# Point mutations in a minibinder against a bacterial PIN domain

Target, a bacterial PIN domain-containing protein: MITFVDTNVLLDVFLPDPRWGEASKKLLDQAYAQGSLIINEIIYAELAPQFTGRSLLDDTLKVLGIRIVSLDLESAYGAGMKWKEYRKAGGTRNRVLADFLIAAHAKMHADRLLTRDRGFYKKYFSDIEIF

Starting binder, 70 residues: NEALRRRLKRLSDQVIDIAQLLASLMDQHDQAKKAGDKKRAAAVKKRLREAIAEHRKLIRQAGEVERALQ

Predicted structure:
């Protein structure tokens, strides 16, 4: 089982979030026990401010068993086309291209997406299992 | 090697704890600097160096356990 981990779950753990930190930690532990964890460069960049240096970030991700899978052009193209559909269908401007890149990448390279933003991904990416 | 897997889990939980402490100390150091409180800034900087060293120690230990599992 390959689980793509969204930024909000990891930030809940590392901040920690006083409301969601424990729940997100439990879900992350469950996903790790059930297989492997992956992220991409978008999640990596969003995590970076929480660490004093790049090597500490890289080493922490390794200890947690989180692999980095690079974003490919097929996923990026699919994300761009889905974003176009979203905007044409009257989607709100509070969703940025990064959300669509995460979803498209997870669809191509994982079995499911672990995120707190369940409503958005279920509505606009019905072919992705949300953990 | 169930004992090794349990140790790796404990080490990864400790790595999370120290990463949280590091983030908190960075904020405290920034606050002390902005307030011009040089004594507090120096004290927090010392704690930050100690936490960085502990983080690296935990990473090294986790790497050793991971290699033993392979």

The site is mostly helical, with hydrophobic target residues (V13, F14, F51, L56, V63, L64) accompanied by polar and charged ones (K25, D29, Q50, D59, T60). The binder's first helix runs from target K25 and D29 past F14 to F51, while its second lies along the target stretch from L56 to V63.

All structures and outcomes here are computed, with no measured affinities behind them. Each trial makes one mutation in the running best and is compared with it.

## Trial 1: M26F

M26F is predicted to impair binding severely. Binder M26 rests against target Q50, F51 and T52, whereas the variant cannot be placed reliably on the target. A rigid ring may not fit where flexible methionine does.

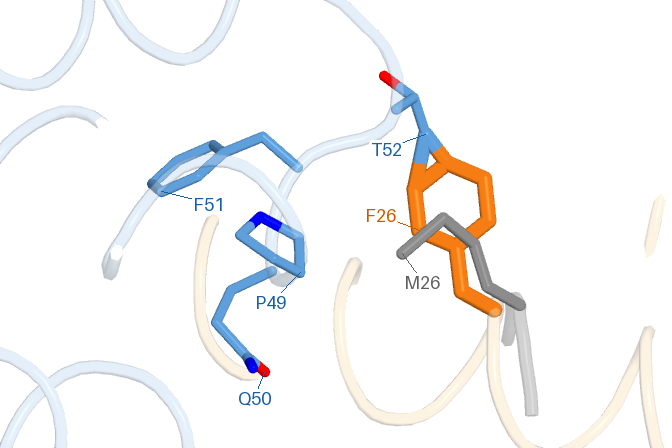
M26F near target P49, Q50, F51 and T52, with the old side chain gray, the new one orange and target residues blue. Throughout, dashed lines are the polar contacts of just the one model drawn; the discussion ignores those that don't recur across predictions.

## Trial 2: E66Q

With E66Q, predicted binding is improved, and the mutation is carried forward. The glutamate, late in the second helix, only grazes target K62, while glutamine hydrogen bonds to the backbone of target K62 and V63. The likely reason is that an amide can donate hydrogen bonds to carbonyls, which a carboxylate cannot.

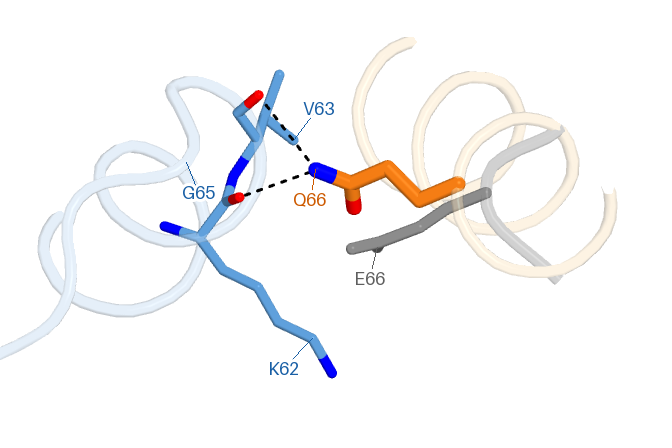
E66Q beside target K62, V63 and G65.

## Trial 3: H55L

Predicted affinity decreases sharply with H55L. Leucine keeps the contact with target L56, which binder R56 now also touches, but histidine's hydrogen bond to target T60 is gone. Nonpolar contact apparently cannot make up for taking a partner away from that hydroxyl.

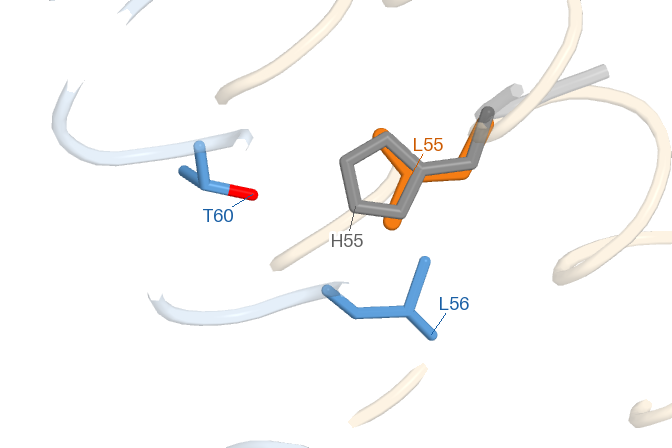
H55L with target L56 and T60.

## Trial 4: Q20F

Q20F is predicted to be strongly deleterious. Binder Q20, in the first helix, hydrogen bonds to the backbone of target V13 and lies against F14 and P16. Phenylalanine cannot form that bond, although the variant gives no trustworthy binding geometry to confirm this as the cause.

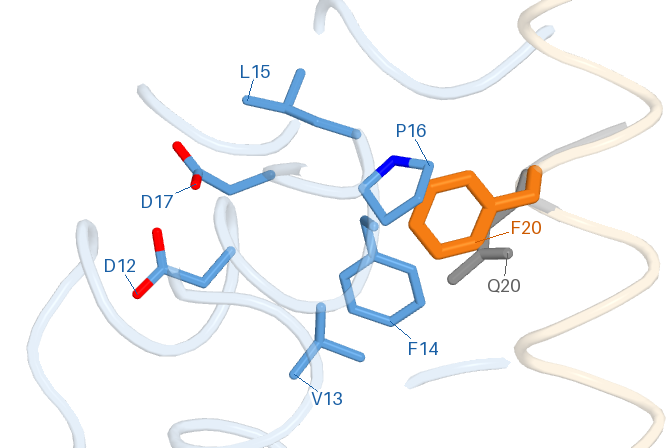
Q20F laid onto the earlier design's pose, beside target residues D12 through D17.

## Trial 5: A23L

A23L is predicted to weaken binding greatly. Alanine hardly reaches target Q50, while leucine contacts F14, L15, Q50 and F51. However, binder Q66 loses its hydrogen bond to target V63, suggesting that the added bulk shifts the binder at a cost elsewhere.

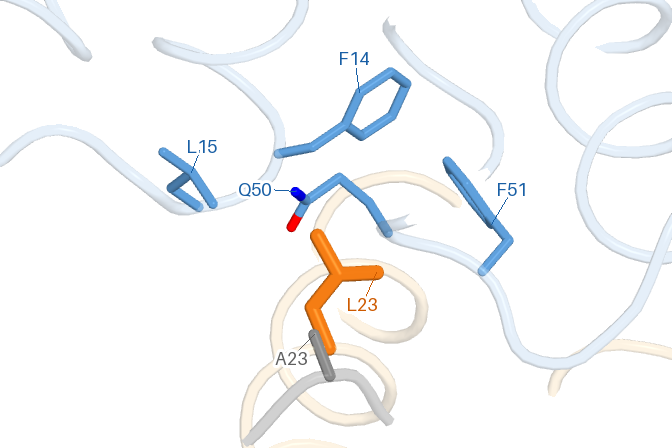
A23L among target F14, L15, Q50 and F51.

## Trial 6: A19V

Predicted affinity increases with A19V, which joins E66Q in the running best. Alanine, midway along the first helix, touches target F14, and valine reaches F51 as well. Its extra methyl groups probably fill spare room beside the aromatic rings.

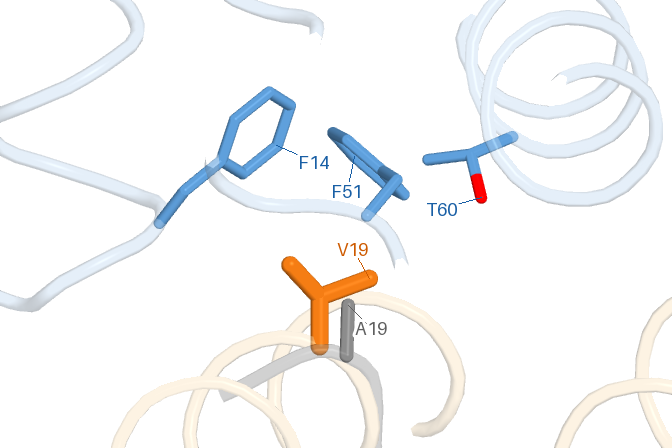
A19V with target F14, F51 and T60.

## Trial 7: V19Y

Predicted binding is greatly reduced by V19Y. Valine's fit against target F14 and F51 gives way to a complex too uncertain to interpret. Tyrosine is plausibly too large for the space.

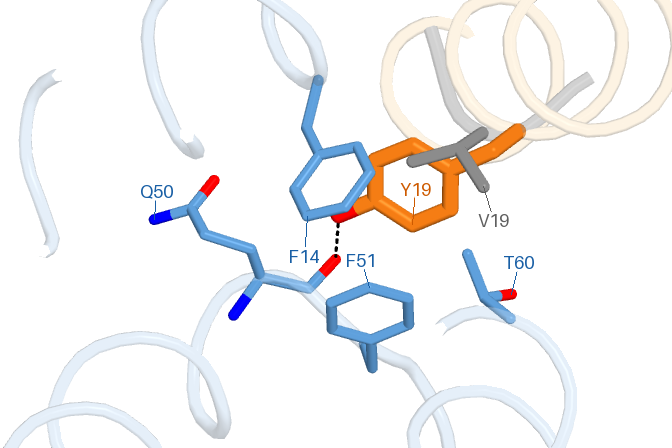
V19Y near target F14, Q50, F51 and T60.

## Trial 8: V19I

V19I is predicted to impair binding. Isoleucine retains target F14 and F51 and adds T60, but binder V15 loses its own contact with T60. Even one more carbon may crowd this spot.

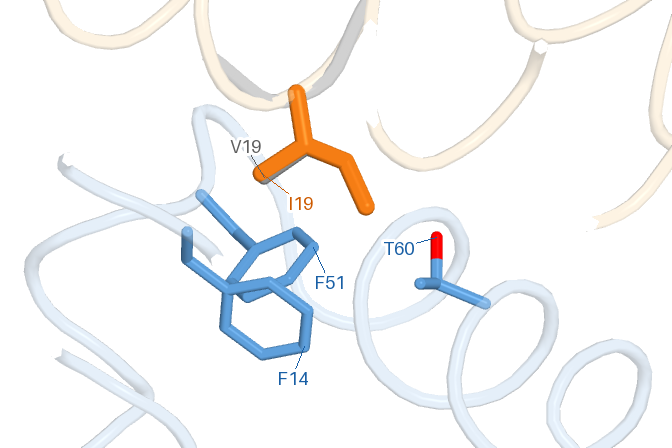
V19I beside target F14, F51 and T60.

## Trial 9: D13S

D13S is predicted to be deleterious. Binder D13 forms a salt bridge with target K25, despite sitting near the like-charged D29, and serine makes no lasting contact. Binder K9 also loses its bridge to target D29 and its proximity to K25. The lost attractions seem to outweigh the relieved repulsions.

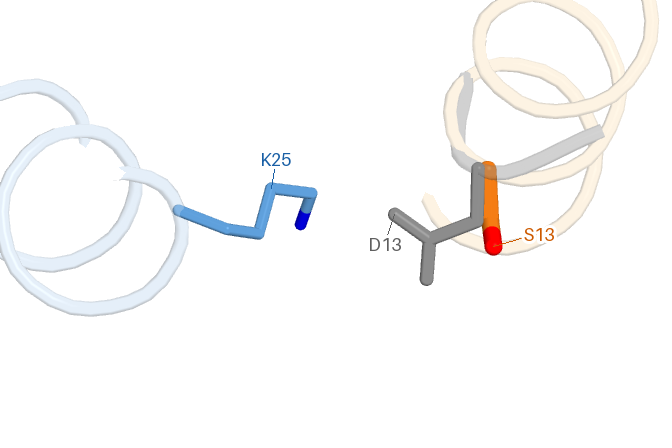
D13S with target K25.

## Trial 10: Q20V

With Q20V, predicted affinity decreases steeply. Valine still meets target F14 and P16 but cannot hydrogen bond to V13, which points to a need for glutamine's amide. A contact that binder I52 makes with target L56 in the running best also disappears.

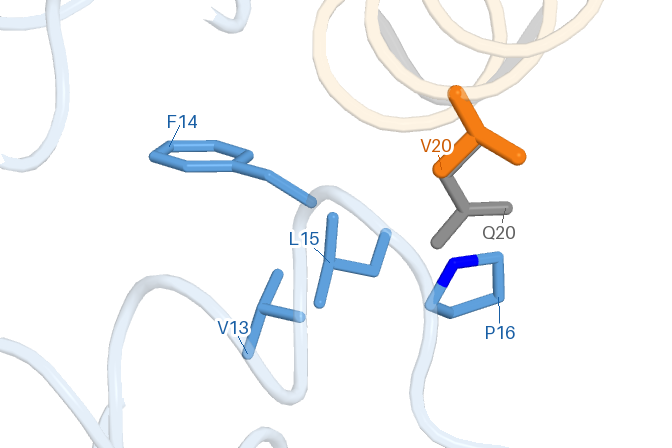
Q20V beside target V13, F14, L15 and P16.

## Trial 11: Q20G

Q20G is predicted to weaken binding drastically. A hydrogen bond between glycine's backbone and that of target F14 replaces glutamine's contacts, while binder I16 leaves target K25 and binder I52 leaves target L56. Glycine may also destabilize the helix.

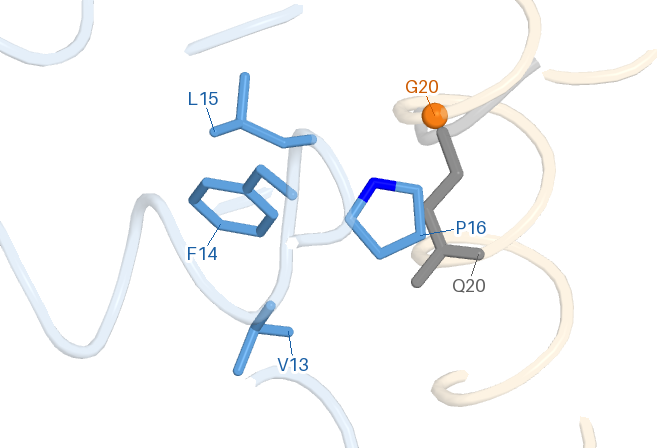
Q20G with target V13, F14, L15 and P16.

## Trial 12: I59A

I59A is predicted to be beneficial, and it is kept alongside E66Q and A19V. Isoleucine, in the second helix, touches target D59 and V63, and alanine retains only D59. Meanwhile binder V19 gains target T60, and binder I52 loses target T52. The smaller residue may let the helices settle better, though the contacts alone do not explain the gain.

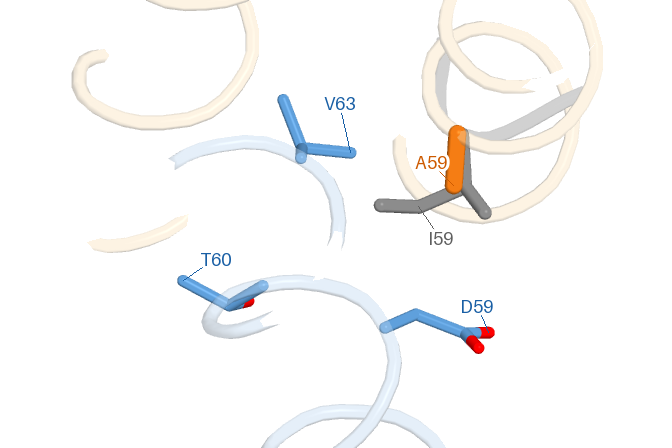
I59A near target D59, T60 and V63.

## Trial 13: D13P

Predicted binding is severely reduced with D13P. As with serine, the salt bridges to target K25 and D29 vanish, and here binder I16 also parts from K25. Proline lacks a backbone NH and probably distorts the first helix as well as removing the charge.

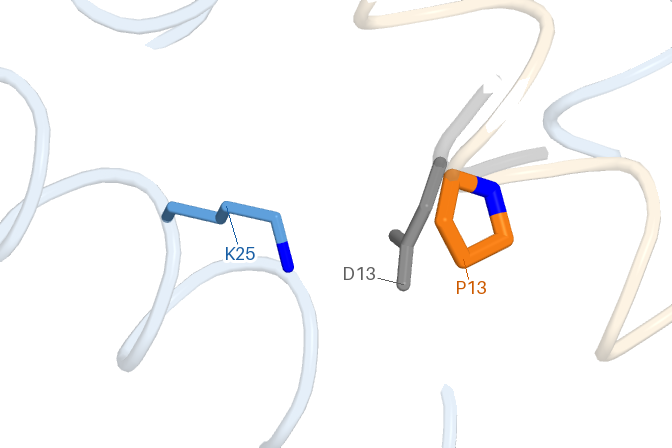
D13P beside target K25.

## Trial 14: Q20L

Q20L is predicted to be highly deleterious. Leucine preserves contact with target F14 and P16 but drops the V13 hydrogen bond, and binder I52 loses target L56. Since leucine is close to glutamine in size, the missing amide is the likeliest explanation, and it fits every replacement tried here.

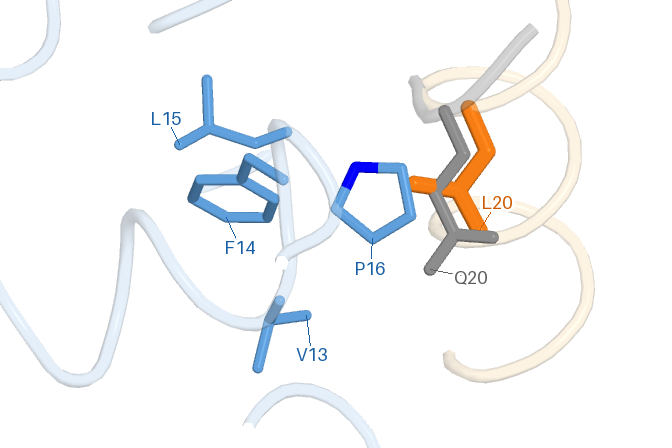
Q20L near target V13, F14, L15 and P16.

## Trial 15: V15Y

Predicted affinity decreases greatly with V15Y. Valine sits against target T60 and V63, and tyrosine adds D59 and a hydrogen bond to the T60 backbone. In exchange, T60 loses its contact with binder V19 and its hydrogen bond with binder H55, and binder I52 loses target L56. The ring appears to displace its neighbors.

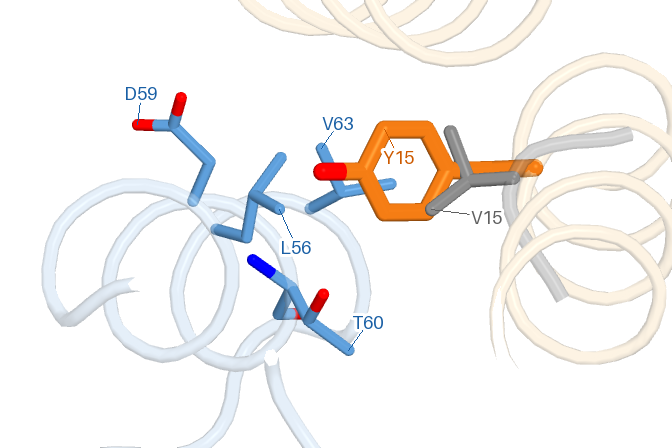
V15Y among target L56, D59, T60 and V63.

## Trial 16: V19A

Reverting with V19A is predicted to weaken binding. Valine now contacts target F14, F51 and T60, whereas alanine merely brushes the rings, and binder I52 comes away from target L56. Alanine seems to leave the space underfilled.

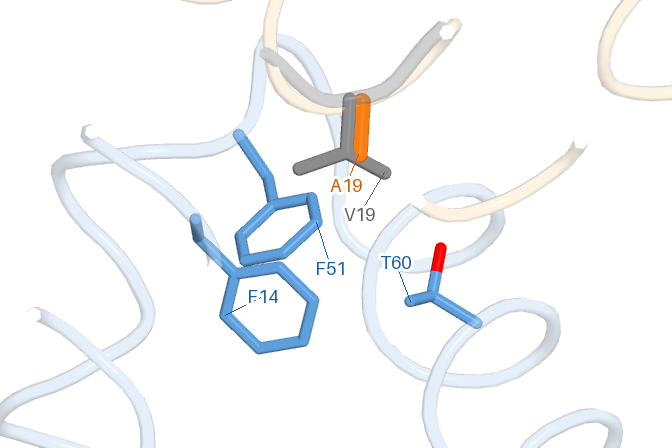
V19A with target F14, F51 and T60.

## Trial 17: V19F

V19F is predicted to impair binding heavily. Phenylalanine keeps target F14 and F51 and trades T60 for Q50. Binder Q20, M26 and I52 lose contact with target F14, Q50 and L56, respectively, which again suggests overfilling.

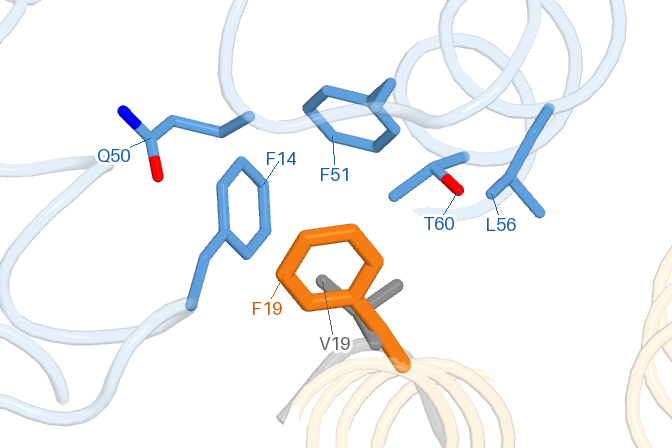
V19F among target F14, Q50, F51, L56 and T60.

## Trial 18: A62K

With A62K, predicted binding is sharply reduced. Lysine keeps alanine's contact with target V63 and adds a hydrogen bond to its backbone. However, binder V15 loses target T60, binder A59 loses target D59, and binder Q66 no longer bonds to target K62. The long side chain may wedge this region apart.

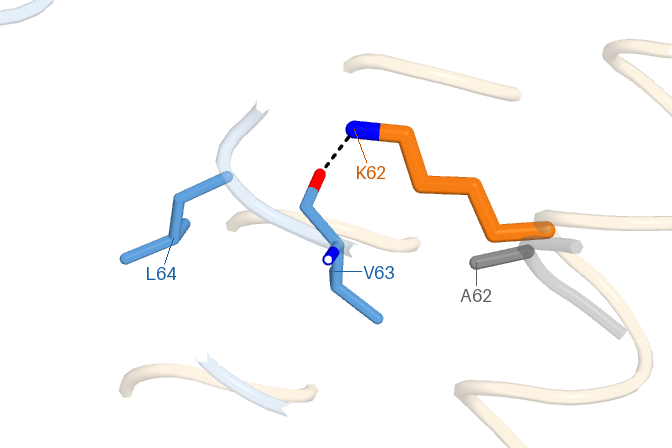
A62K beside target V63 and L64.

## The final design

The overall best carries A19V, I59A and E66Q. Its predicted binding is greatly improved over the start, and its interface is modelled with confidence.

Final sequence: NEALRRRLKRLSDQVIDIVQLLASLMDQHDQAKKAGDKKRAAAVKKRLREAIAEHRKLARQAGEVQRALQ

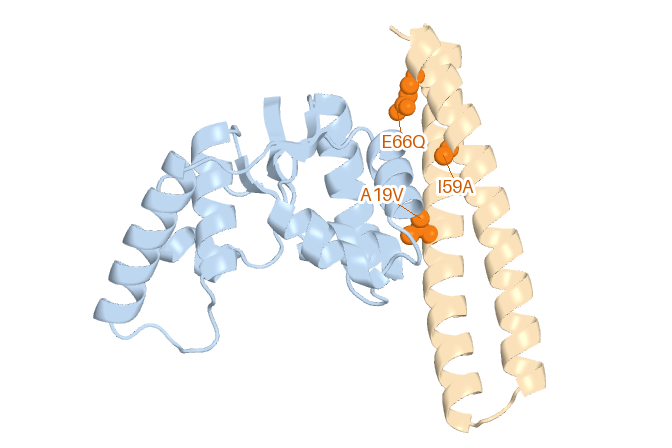
The final complex, with the target pale blue, the binder pale orange and the side chains changed by A19V, I59A and E66Q as orange spheres.

## What this target wants from a binder

The predictions favor a closely fitted hydrophobic center. At binder position 19, facing target F14 and F51, valine does best, with alanine apparently too small and isoleucine and the aromatics too large. Compact residues are preferred at binder 15, 23, 59 and 62, and methionine over phenylalanine at 26. Binder I16 and I52 also supply nonpolar contact but are not varied here.

Around that center, the predictions favor specific polar partners: binder Q20 for the backbone of target V13, Q66 for the backbone of target K62 and V63, H55 for target T60, and an acidic residue at 13 for target K25, with binder K9 pairing with target D29 nearby.

They disfavor replacing those polar groups with hydrophobic ones, putting proline or glycine at the helical positions tested, and adding bulk that gains local contacts at the expense of existing ones.